The surface this binder covers is a patch of helices, strands and connecting loops on an ELLA family acetyltransferase from Schizosaccharomyces. It offers aromatic and aliphatic side chains, scattered charges and stretches of accessible backbone.

Target sequence: MLLVLKPFDQLTPKELFSIYYLRTAVFVVEQHCPYQDVDEVDLISDHLMLKNEEDKILAYARVISEPNGFRIGRLVVSPDARGYGYGRRICEEALAAGRGKYPEAKVVNIQAQAYLKAFYQSFGFMIQSDSYLEDDIPHYDMKLVL

The starting design is a 68-residue helical minibinder: NKMKEEIKEELKELKKLAEKTGEKDIIDFVDFYIEQAKKGADEETLLKRIRFFAYLVRNKLVIDVLQR

Folding the sequences together gives this model.
Amino acid sequence: MLLVLKPFDQLTPKELFSIYYLRTAVFVVEQHCPYQDVDEVDLISDHLMLKNEEDKILAYARVISEPNGFRIGRLVVSPDARGYGYGRRICEEALAAGRGKYPEAKVVNIQAQAYLKAFYQSFGFMIQSDSYLEDDIPHYDMKLVL
Amino acid sequence: NKMKEEIKEELKELKKLAEKTGEKDIIDFVDFYIEQAKKGADEETLLKRIRFFAYLVRNKLVIDVLQR
Repeated sequence: MLLVLKPFDQLTPKELFSIYYLRTAVFVVEQHCPYQDVDEVDLISDHLMLKNEEDKILAYARVISEPNGFRIGRLVVSPDARGYGYGRRICEEALAAGRGKYPEAKVVNIQAQAYLKAFYQSFGFMIQSDSYLEDDIPHYDMKLVL
Repeated sequence: NKMKEEIKEELKELKKLAEKTGEKDIIDFVDFYIEQAKKGADEETLLKRIRFFAYLVRNKLVIDVLQR
């Protein structure tokens, strides 16, 4: 397996296609949630890909710079790669990638779907908000102090 | 109607699955779907979301779908 971190401008067209194919397949189609998945944040993000030996993306996250640290979003595992622990793996790798790129970062922020609260707490993330709906799905803001 | 009854049956089974996990966050999320059904959410969308979440819970795949 190969771990790849690239800023937007270094993505190949095929990589960009594969990222958007994966993200929309899960977040829009499988979750039955019409929303603007491809947004302008992609242009300023670092794109983290876990790839197999056939150059297929197994898991993905984006890492976004913020004034006091970084944000992780769009954490997703390919439907074909589920059940092998890649959800935990890509979260671990996104934290490591952000810390490596931003060694002075003090916090990591995420916007977590509510059913994953305990999962993110296991990394040390702490709830920062009450539950709220986004696209009719309950969420929490969560923060990891580094 | 037929779809409302289908939603009720799917939620009943999903609640049983969620309780077997012992995971509070999963149980609470199922209770959210129960409340959406009471509020008259779009039935077709709700049923599809319930079925997908049930698939994830049944196969222990919840953390492999993650978040936006």

Nothing here rests on measurement; every structure and every outcome is computed.

At the start, the binder's second helix lies against the target's Tyr115, Lys117 and the segment from Leu133 to Pro138. Its third helix meets target Glu30 to His32, and its C-terminal tail runs past target Arg82 and alongside Arg74 to Val77. Each variant mutates the current lead, the best binder so far, which is initially the starting design.

If the binder is given lysine 48 to tyrosine, leucine 61 to histidine and valine 62 to glycine, it is predicted to bind far worse. In the lead, Lys48 on the third helix rests against target His32, while Leu61 and Val62 in the tail touch target Arg82 and Tyr115, respectively. The variant cannot be placed reliably on the target, so its new contacts are unknown and no single mutation can be blamed.

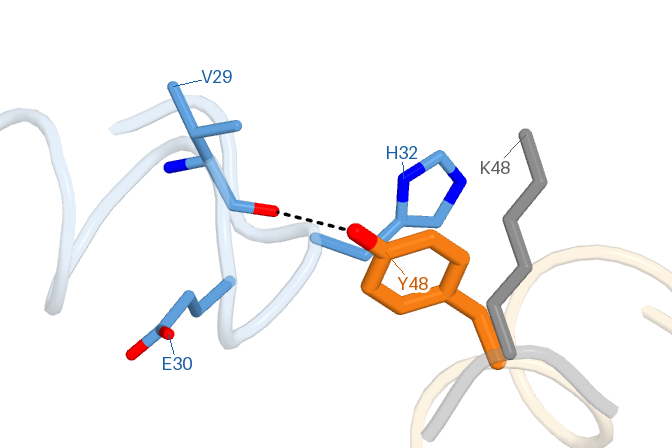
Binder lysine 48 to tyrosine near target Val29, Glu30 and His32, with the old side chain in gray, the new one in orange and target residues in blue. Throughout, dashed lines are the polar contacts of just the one model drawn; the text goes by what most predictions agree on, which may be fewer bonds.

The combination of arginine 49 to phenylalanine, phenylalanine 53 to leucine and aspartate 64 to glutamine seems, as modelled, highly unfavorable to binding. The lead's Arg49 hydrogen bonds to the backbone of target Gln31 and His32, its Phe53 lies against target Tyr115, and its Asp64 hydrogen bonds to the backbone of target Gly83 and Gly87. No dependable structure emerges for the variant, though a phenylalanine side chain cannot supply the hydrogen bonds of an arginine.

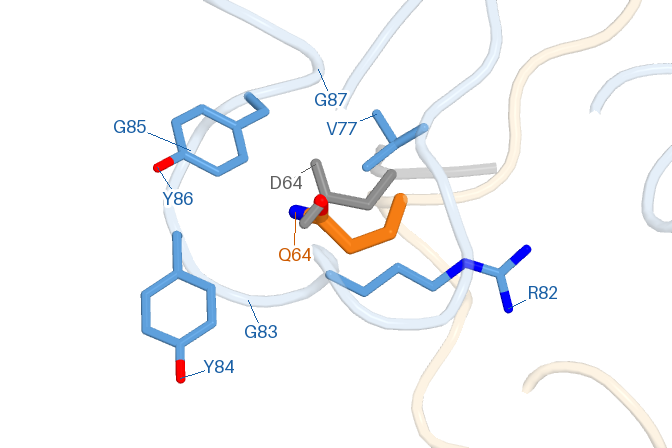
Binder aspartate 64 to glutamine, with target Val77 and Arg82 through Gly87.

When introduced into this binder, glutamine 67 to histidine improves predicted binding. In the tail, Gln67 pairs its backbone with target Arg74 and Leu75 and hydrogen bonds to target Tyr120. Histidine keeps these interactions, adds a hydrogen bond to the backbone of target Ile72, and fits against target Ile110, Gln111 and Ala112. Its flat, polar ring probably fills this pocket more fully while still satisfying polar partners. Elsewhere, binder Asp25 gains a hydrogen bond to the backbone of target Lys117. This variant becomes the current lead.

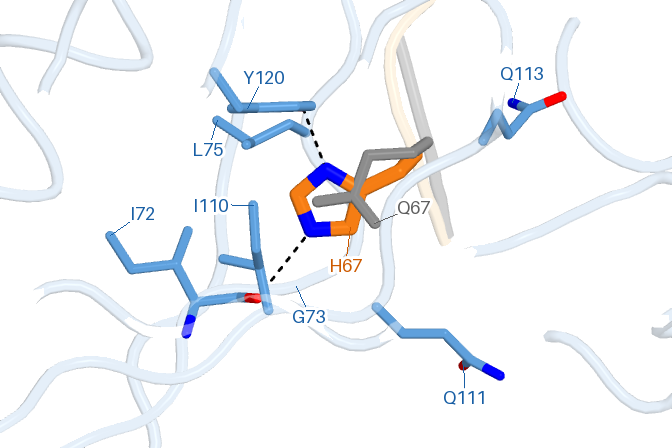
Binder glutamine 67 to histidine among target Ile72, Leu75, Ile110, Gln111 and Tyr120.

Together, phenylalanine 52 to leucine, isoleucine 63 to glycine and histidine 67 to methionine make computed binding much weaker. In the lead, Phe52 covers target Glu30 and Gln31, Ile63 touches target Phe119, and His67 occupies the pocket by target Tyr120. The variant's position on the target is uncertain. Losing the histidine ring and its hydrogen bonds is a plausible cost, but cannot be separated from the other changes.

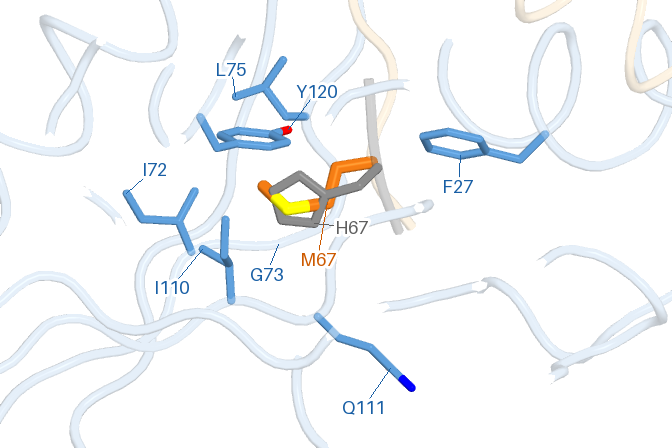
Binder histidine 67 to methionine, with target Phe27, Ile72, Leu75, Ile110 and Tyr120.

Against the current lead, the variant with phenylalanine 29 to methionine and phenylalanine 52 to leucine loses heavily on predicted affinity. It removes an aromatic ring from each contacting helix: Phe29 sits against target Tyr115, Ile137 and Pro138, and Phe52 against target Glu30 and Gln31. Both replacements are still hydrophobic, but without a trustworthy model of the complex, how they fit is unknown.

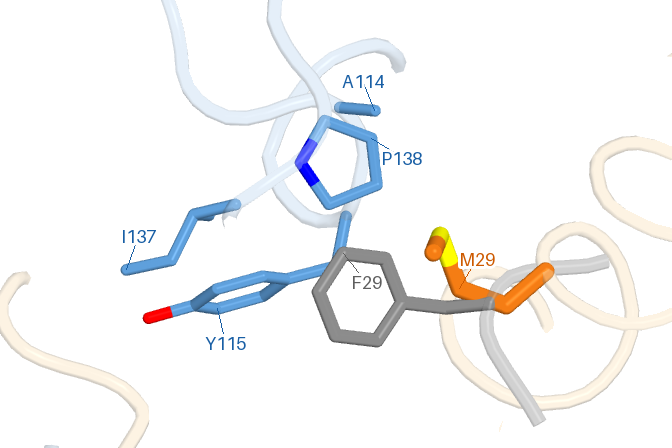
Binder phenylalanine 29 to methionine beside target Ala114, Tyr115, Ile137 and Pro138.

For phenylalanine 29 to glycine, phenylalanine 53 to tryptophan and valine 62 to isoleucine, the computed effect on binding is strongly unfavorable. The binder's Trp53 and Ile62 still touch target Tyr115, but Gly29 makes no lasting contact. Hydrogen bonds from binder Asp25 to target Lys117 and from binder Arg68 to target Arg74 are also lost. Glycine may loosen the second helix, or the larger neighbors may crowd the target's tyrosine.

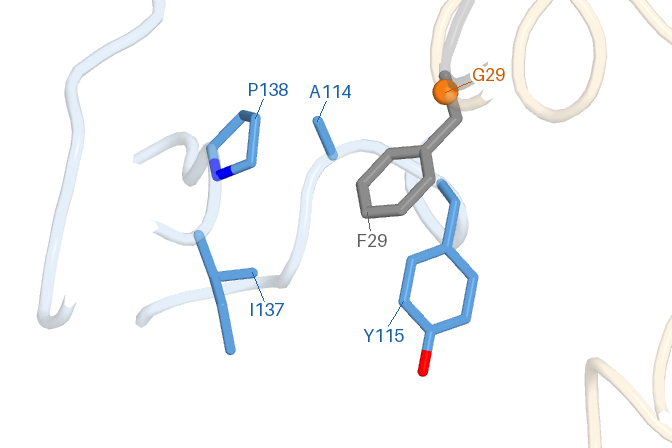
Binder phenylalanine 29 to glycine beside target Ala114, Tyr115, Ile137 and Pro138.

If the binder is given glutamine 36 to arginine and leucine 61 to tyrosine, it is expected to bind better. On the second helix, Gln36 has no persistent partner, whereas the longer, positively charged arginine forms a salt bridge with target Asp136. In the tail, Tyr61 keeps the leucine's contact with target Arg82 and extends it to Gly83. Either gain could account for the improvement, and both mutations join His67 in the current lead.

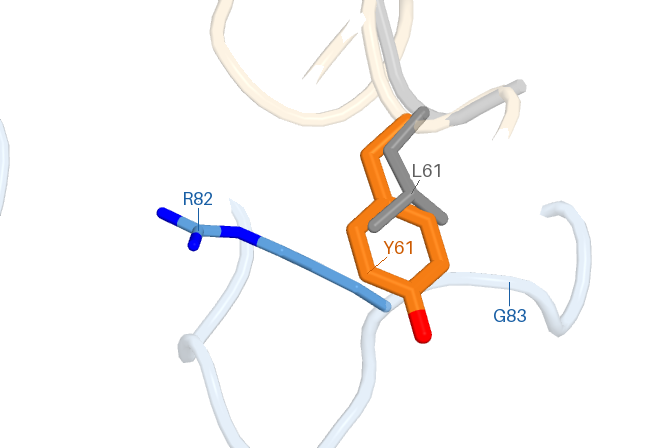
Binder leucine 61 to tyrosine next to target Arg82 and Gly83.

It seems that phenylalanine 29 to glutamine, lysine 60 to glycine and isoleucine 63 to glutamine, placed together in the current lead, are favorable to predicted binding. Binder position 29 keeps target Tyr115 but gives up Ile137 and Pro138, and position 63 keeps target Phe119 but gives up Leu116. Position 60 has no stable contact before or after. The contacts do not explain the gain, although glycine might help the tail turn away from the third helix. All three mutations are carried forward.

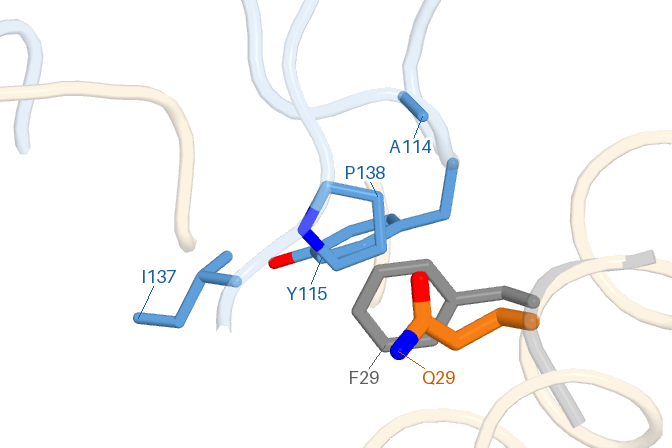
Binder phenylalanine 29 to glutamine beside target Ala114, Tyr115, Ile137 and Pro138.

When introduced together, aspartate 25 to tyrosine, histidine 67 to isoleucine and arginine 68 to tyrosine severely impair modelled binding. The salt bridges from binder Asp25 to target Lys117 and from binder Arg68 to target Asp135 disappear, leaving the new tyrosines against target Tyr115 and Tyr35, respectively. Binder Ile67 lies outside the histidine's pocket, by target Phe27, Gln31 and Gln113, and the last two residues no longer pair with the target backbone. The end of the tail appears to have lost its anchoring.

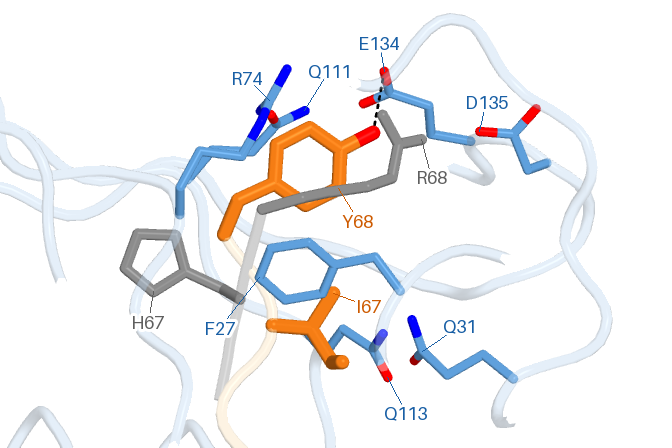
Binder histidine 67 to isoleucine and arginine 68 to tyrosine, with target Phe27, Gln31, Arg74, Gln113 and Asp135.

Aspartate 25 to glutamate with aspartate 64 to methionine makes predicted binding weaker. Binder Glu25 preserves the salt bridge to target Lys117 but loses the hydrogen bonds to the backbone there and at Ala118. Binder Met64 stays against target Val77 and Arg82 but no longer bonds to Gly83 and Gly87, and binder Leu66 loses its hydrogen bond to target Gln113. Aspartate's short carboxylate side chain probably suits the target backbone at both sites.

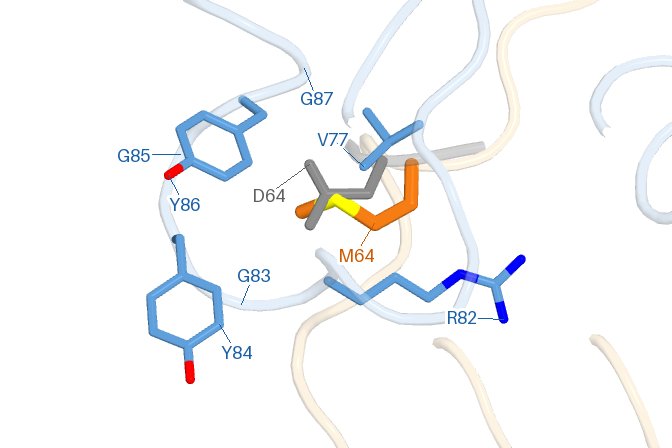
Binder aspartate 64 to methionine, with target Val77 and Arg82 through Gly87.

Against the current lead, the glutamine 63 to arginine variant roughly ties on computed affinity. Both side chains lean on target Phe119, and the added charge finds no salt-bridge partner, which may be why little changes. The lead keeps Gln63.

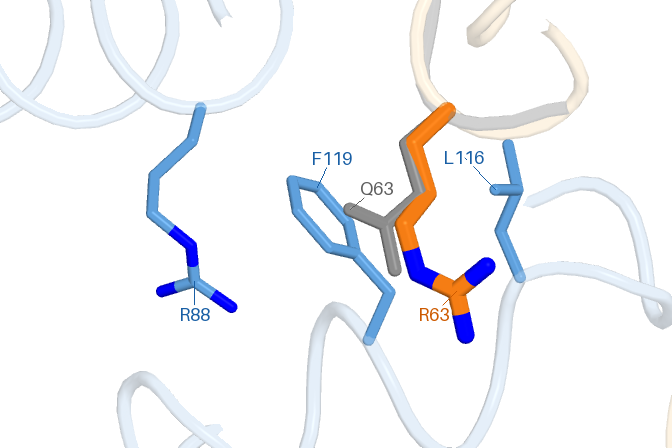
Binder glutamine 63 to arginine near target Arg88, Leu116 and Phe119.

For glutamine 29 to valine with arginine 36 to glutamine, the predicted effect on binding is unfavorable. Binder Val29 touches target Ala114 as well as Tyr115, but restoring Gln36 removes the salt bridge to target Asp136. Binder Arg49 also loses its hydrogen bond to the backbone of target Asp135. New contacts along the tail apparently do not compensate. This suggests that Arg36 is useful, though the valine may share responsibility.

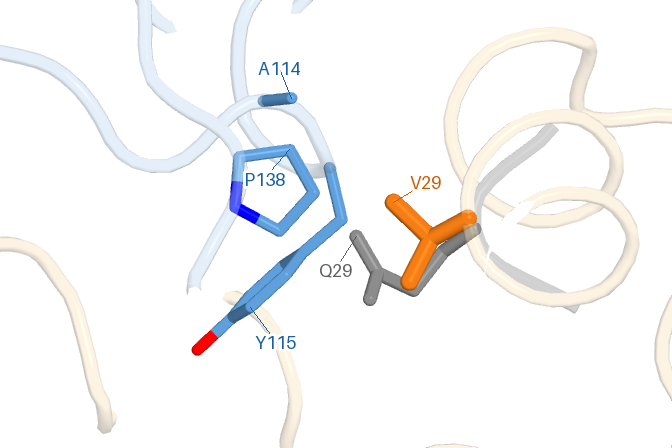
Binder glutamine 29 to valine beside target Ala114, Tyr115 and Pro138.

If the binder is given phenylalanine 32 to tryptophan, it is predicted to bind about as well as before. On the second helix, either ring rests on target Leu133 and Pro138. The larger one also reaches target Asp136, whose backbone gains a hydrogen bond from binder Arg49. The extra contacts bring no clear benefit, perhaps because phenylalanine already covers the useful hydrophobic surface, and Phe32 stays.

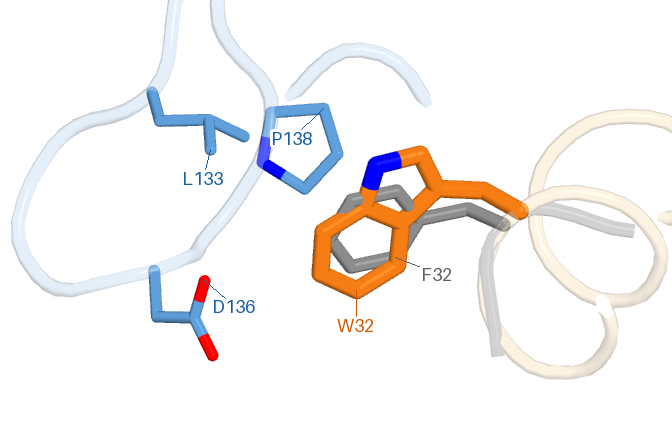
Binder phenylalanine 32 to tryptophan, with target Leu133, Asp136 and Pro138.

Placed in the current lead, glutamine 29 to histidine seems largely inconsequential for modelled binding. The ring keeps the contact with target Tyr115 and adds Pro138. Meanwhile, binder His67 gains target Gln113 but loses its hydrogen bond to target Ile72 and its packing against Leu75 and Ile110. These changes may offset one another, and the lead retains Gln29.

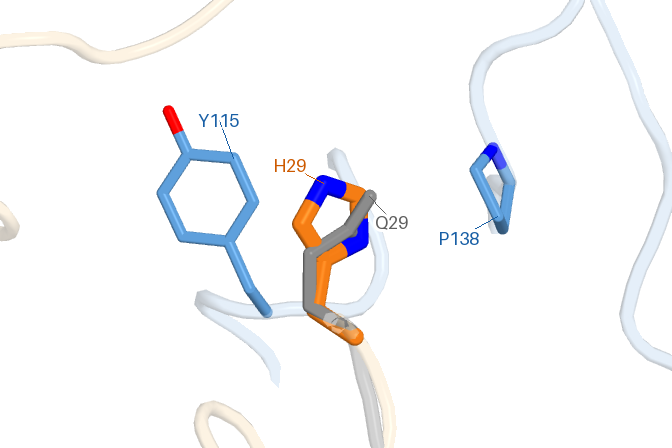
Binder glutamine 29 to histidine beside target Tyr115 and Pro138.

When introduced into this binder, aspartate 25 to asparagine and tyrosine 61 to serine impair predicted binding. Asparagine is similar in size to aspartate but neutral, and loses both the salt bridge to target Lys117 and the hydrogen bonds to the nearby backbone. Serine touches target Arg82 but no longer Gly83. Some new packing appears elsewhere, while binder Leu66 loses its hydrogen bond to target Gln113. The missing charge is a likely contributor, though neither mutation is tested alone.

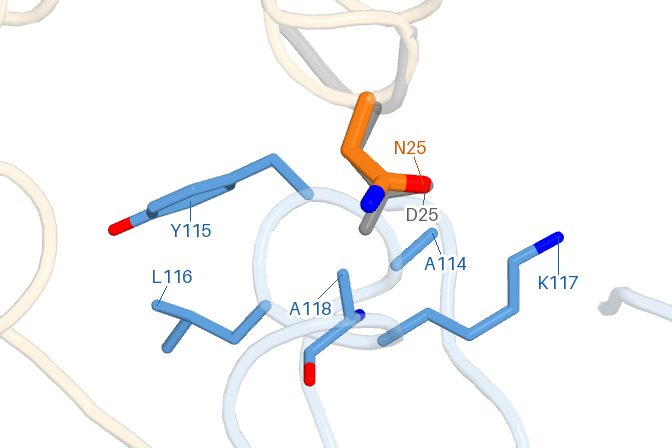
Binder aspartate 25 to asparagine, with target Ala114 through Ala118.

Tyrosine 55 to glutamate with leucine 66 to arginine makes computed binding far weaker. Binder Tyr55 only grazes target Arg82, and glutamate finds no regular partner. Binder Leu66 nestles among target Leu75, Gly87, Leu116 and Phe119, whereas arginine turns toward target Phe27 and hydrogen bonds to Gln31. Neighboring binder His67 loses its bonds to target Ile72 and Arg74. The largely hydrophobic pocket probably cannot accommodate the charge, and the tail shifts as a result.

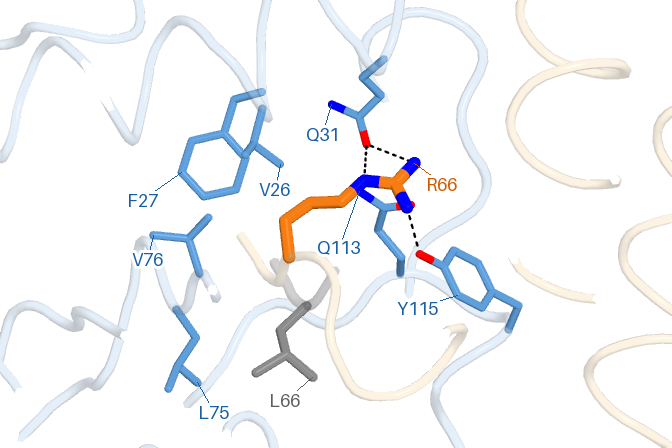
Binder leucine 66 to arginine among target Phe27, Gln31, Leu75, Gln113 and Tyr115.

The best design overall carries phenylalanine 29 to glutamine, glutamine 36 to arginine, lysine 60 to glycine, leucine 61 to tyrosine, isoleucine 63 to glutamine and glutamine 67 to histidine. Its interface is modelled with confidence, and its predicted binding is far better than that of the starting design.

Final sequence: NKMKEEIKEELKELKKLAEKTGEKDIIDQVDFYIERAKKGADEETLLKRIRFFAYLVRNGYVQDVLHR

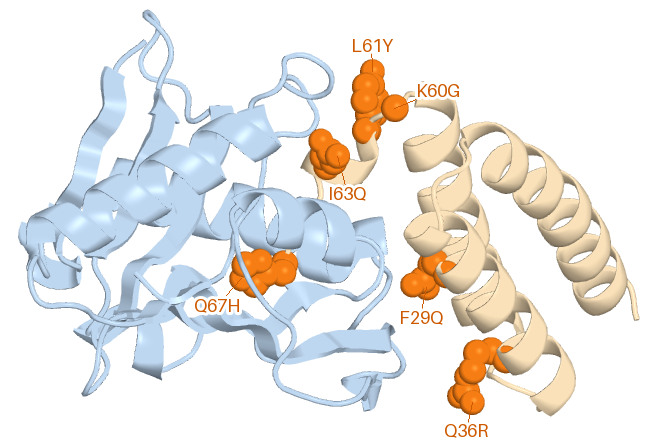
The whole final complex, with the target in pale blue, the binder in pale orange and side chains that differ from the start as orange spheres.

The predictions favor a binder whose tail pairs with the target backbone at Arg74, Leu75 and Val77. Along that tail, they favor Asp64 for hydrogen bonds to the target's glycine-rich loop, a hydrophobic Leu66, the polar ring of His67 beside target Tyr120, and a positive Arg68 opposite target Asp135. Only His67 is shown to help as a single mutation; the other preferences are inferred from contacts and combined changes.

On the helices, the favored design sets Asp25 against target Lys117 and Arg36 against target Asp136, with Arg49 bonding to the target backbone and aromatic residues packing at binder positions 32, 52 and 53. Gly60 and Tyr61 at the start of the tail each belong to an improved variant. There is latitude in the binder for glutamine or histidine at 29, phenylalanine or tryptophan at 32, and glutamine or arginine at 63. The predictions argue against replacing aspartate 25 or 64, putting a charge at 66 or a nonpolar side chain at 67, and cutting the contacting residues at 29, 62 or 63 back to glycine.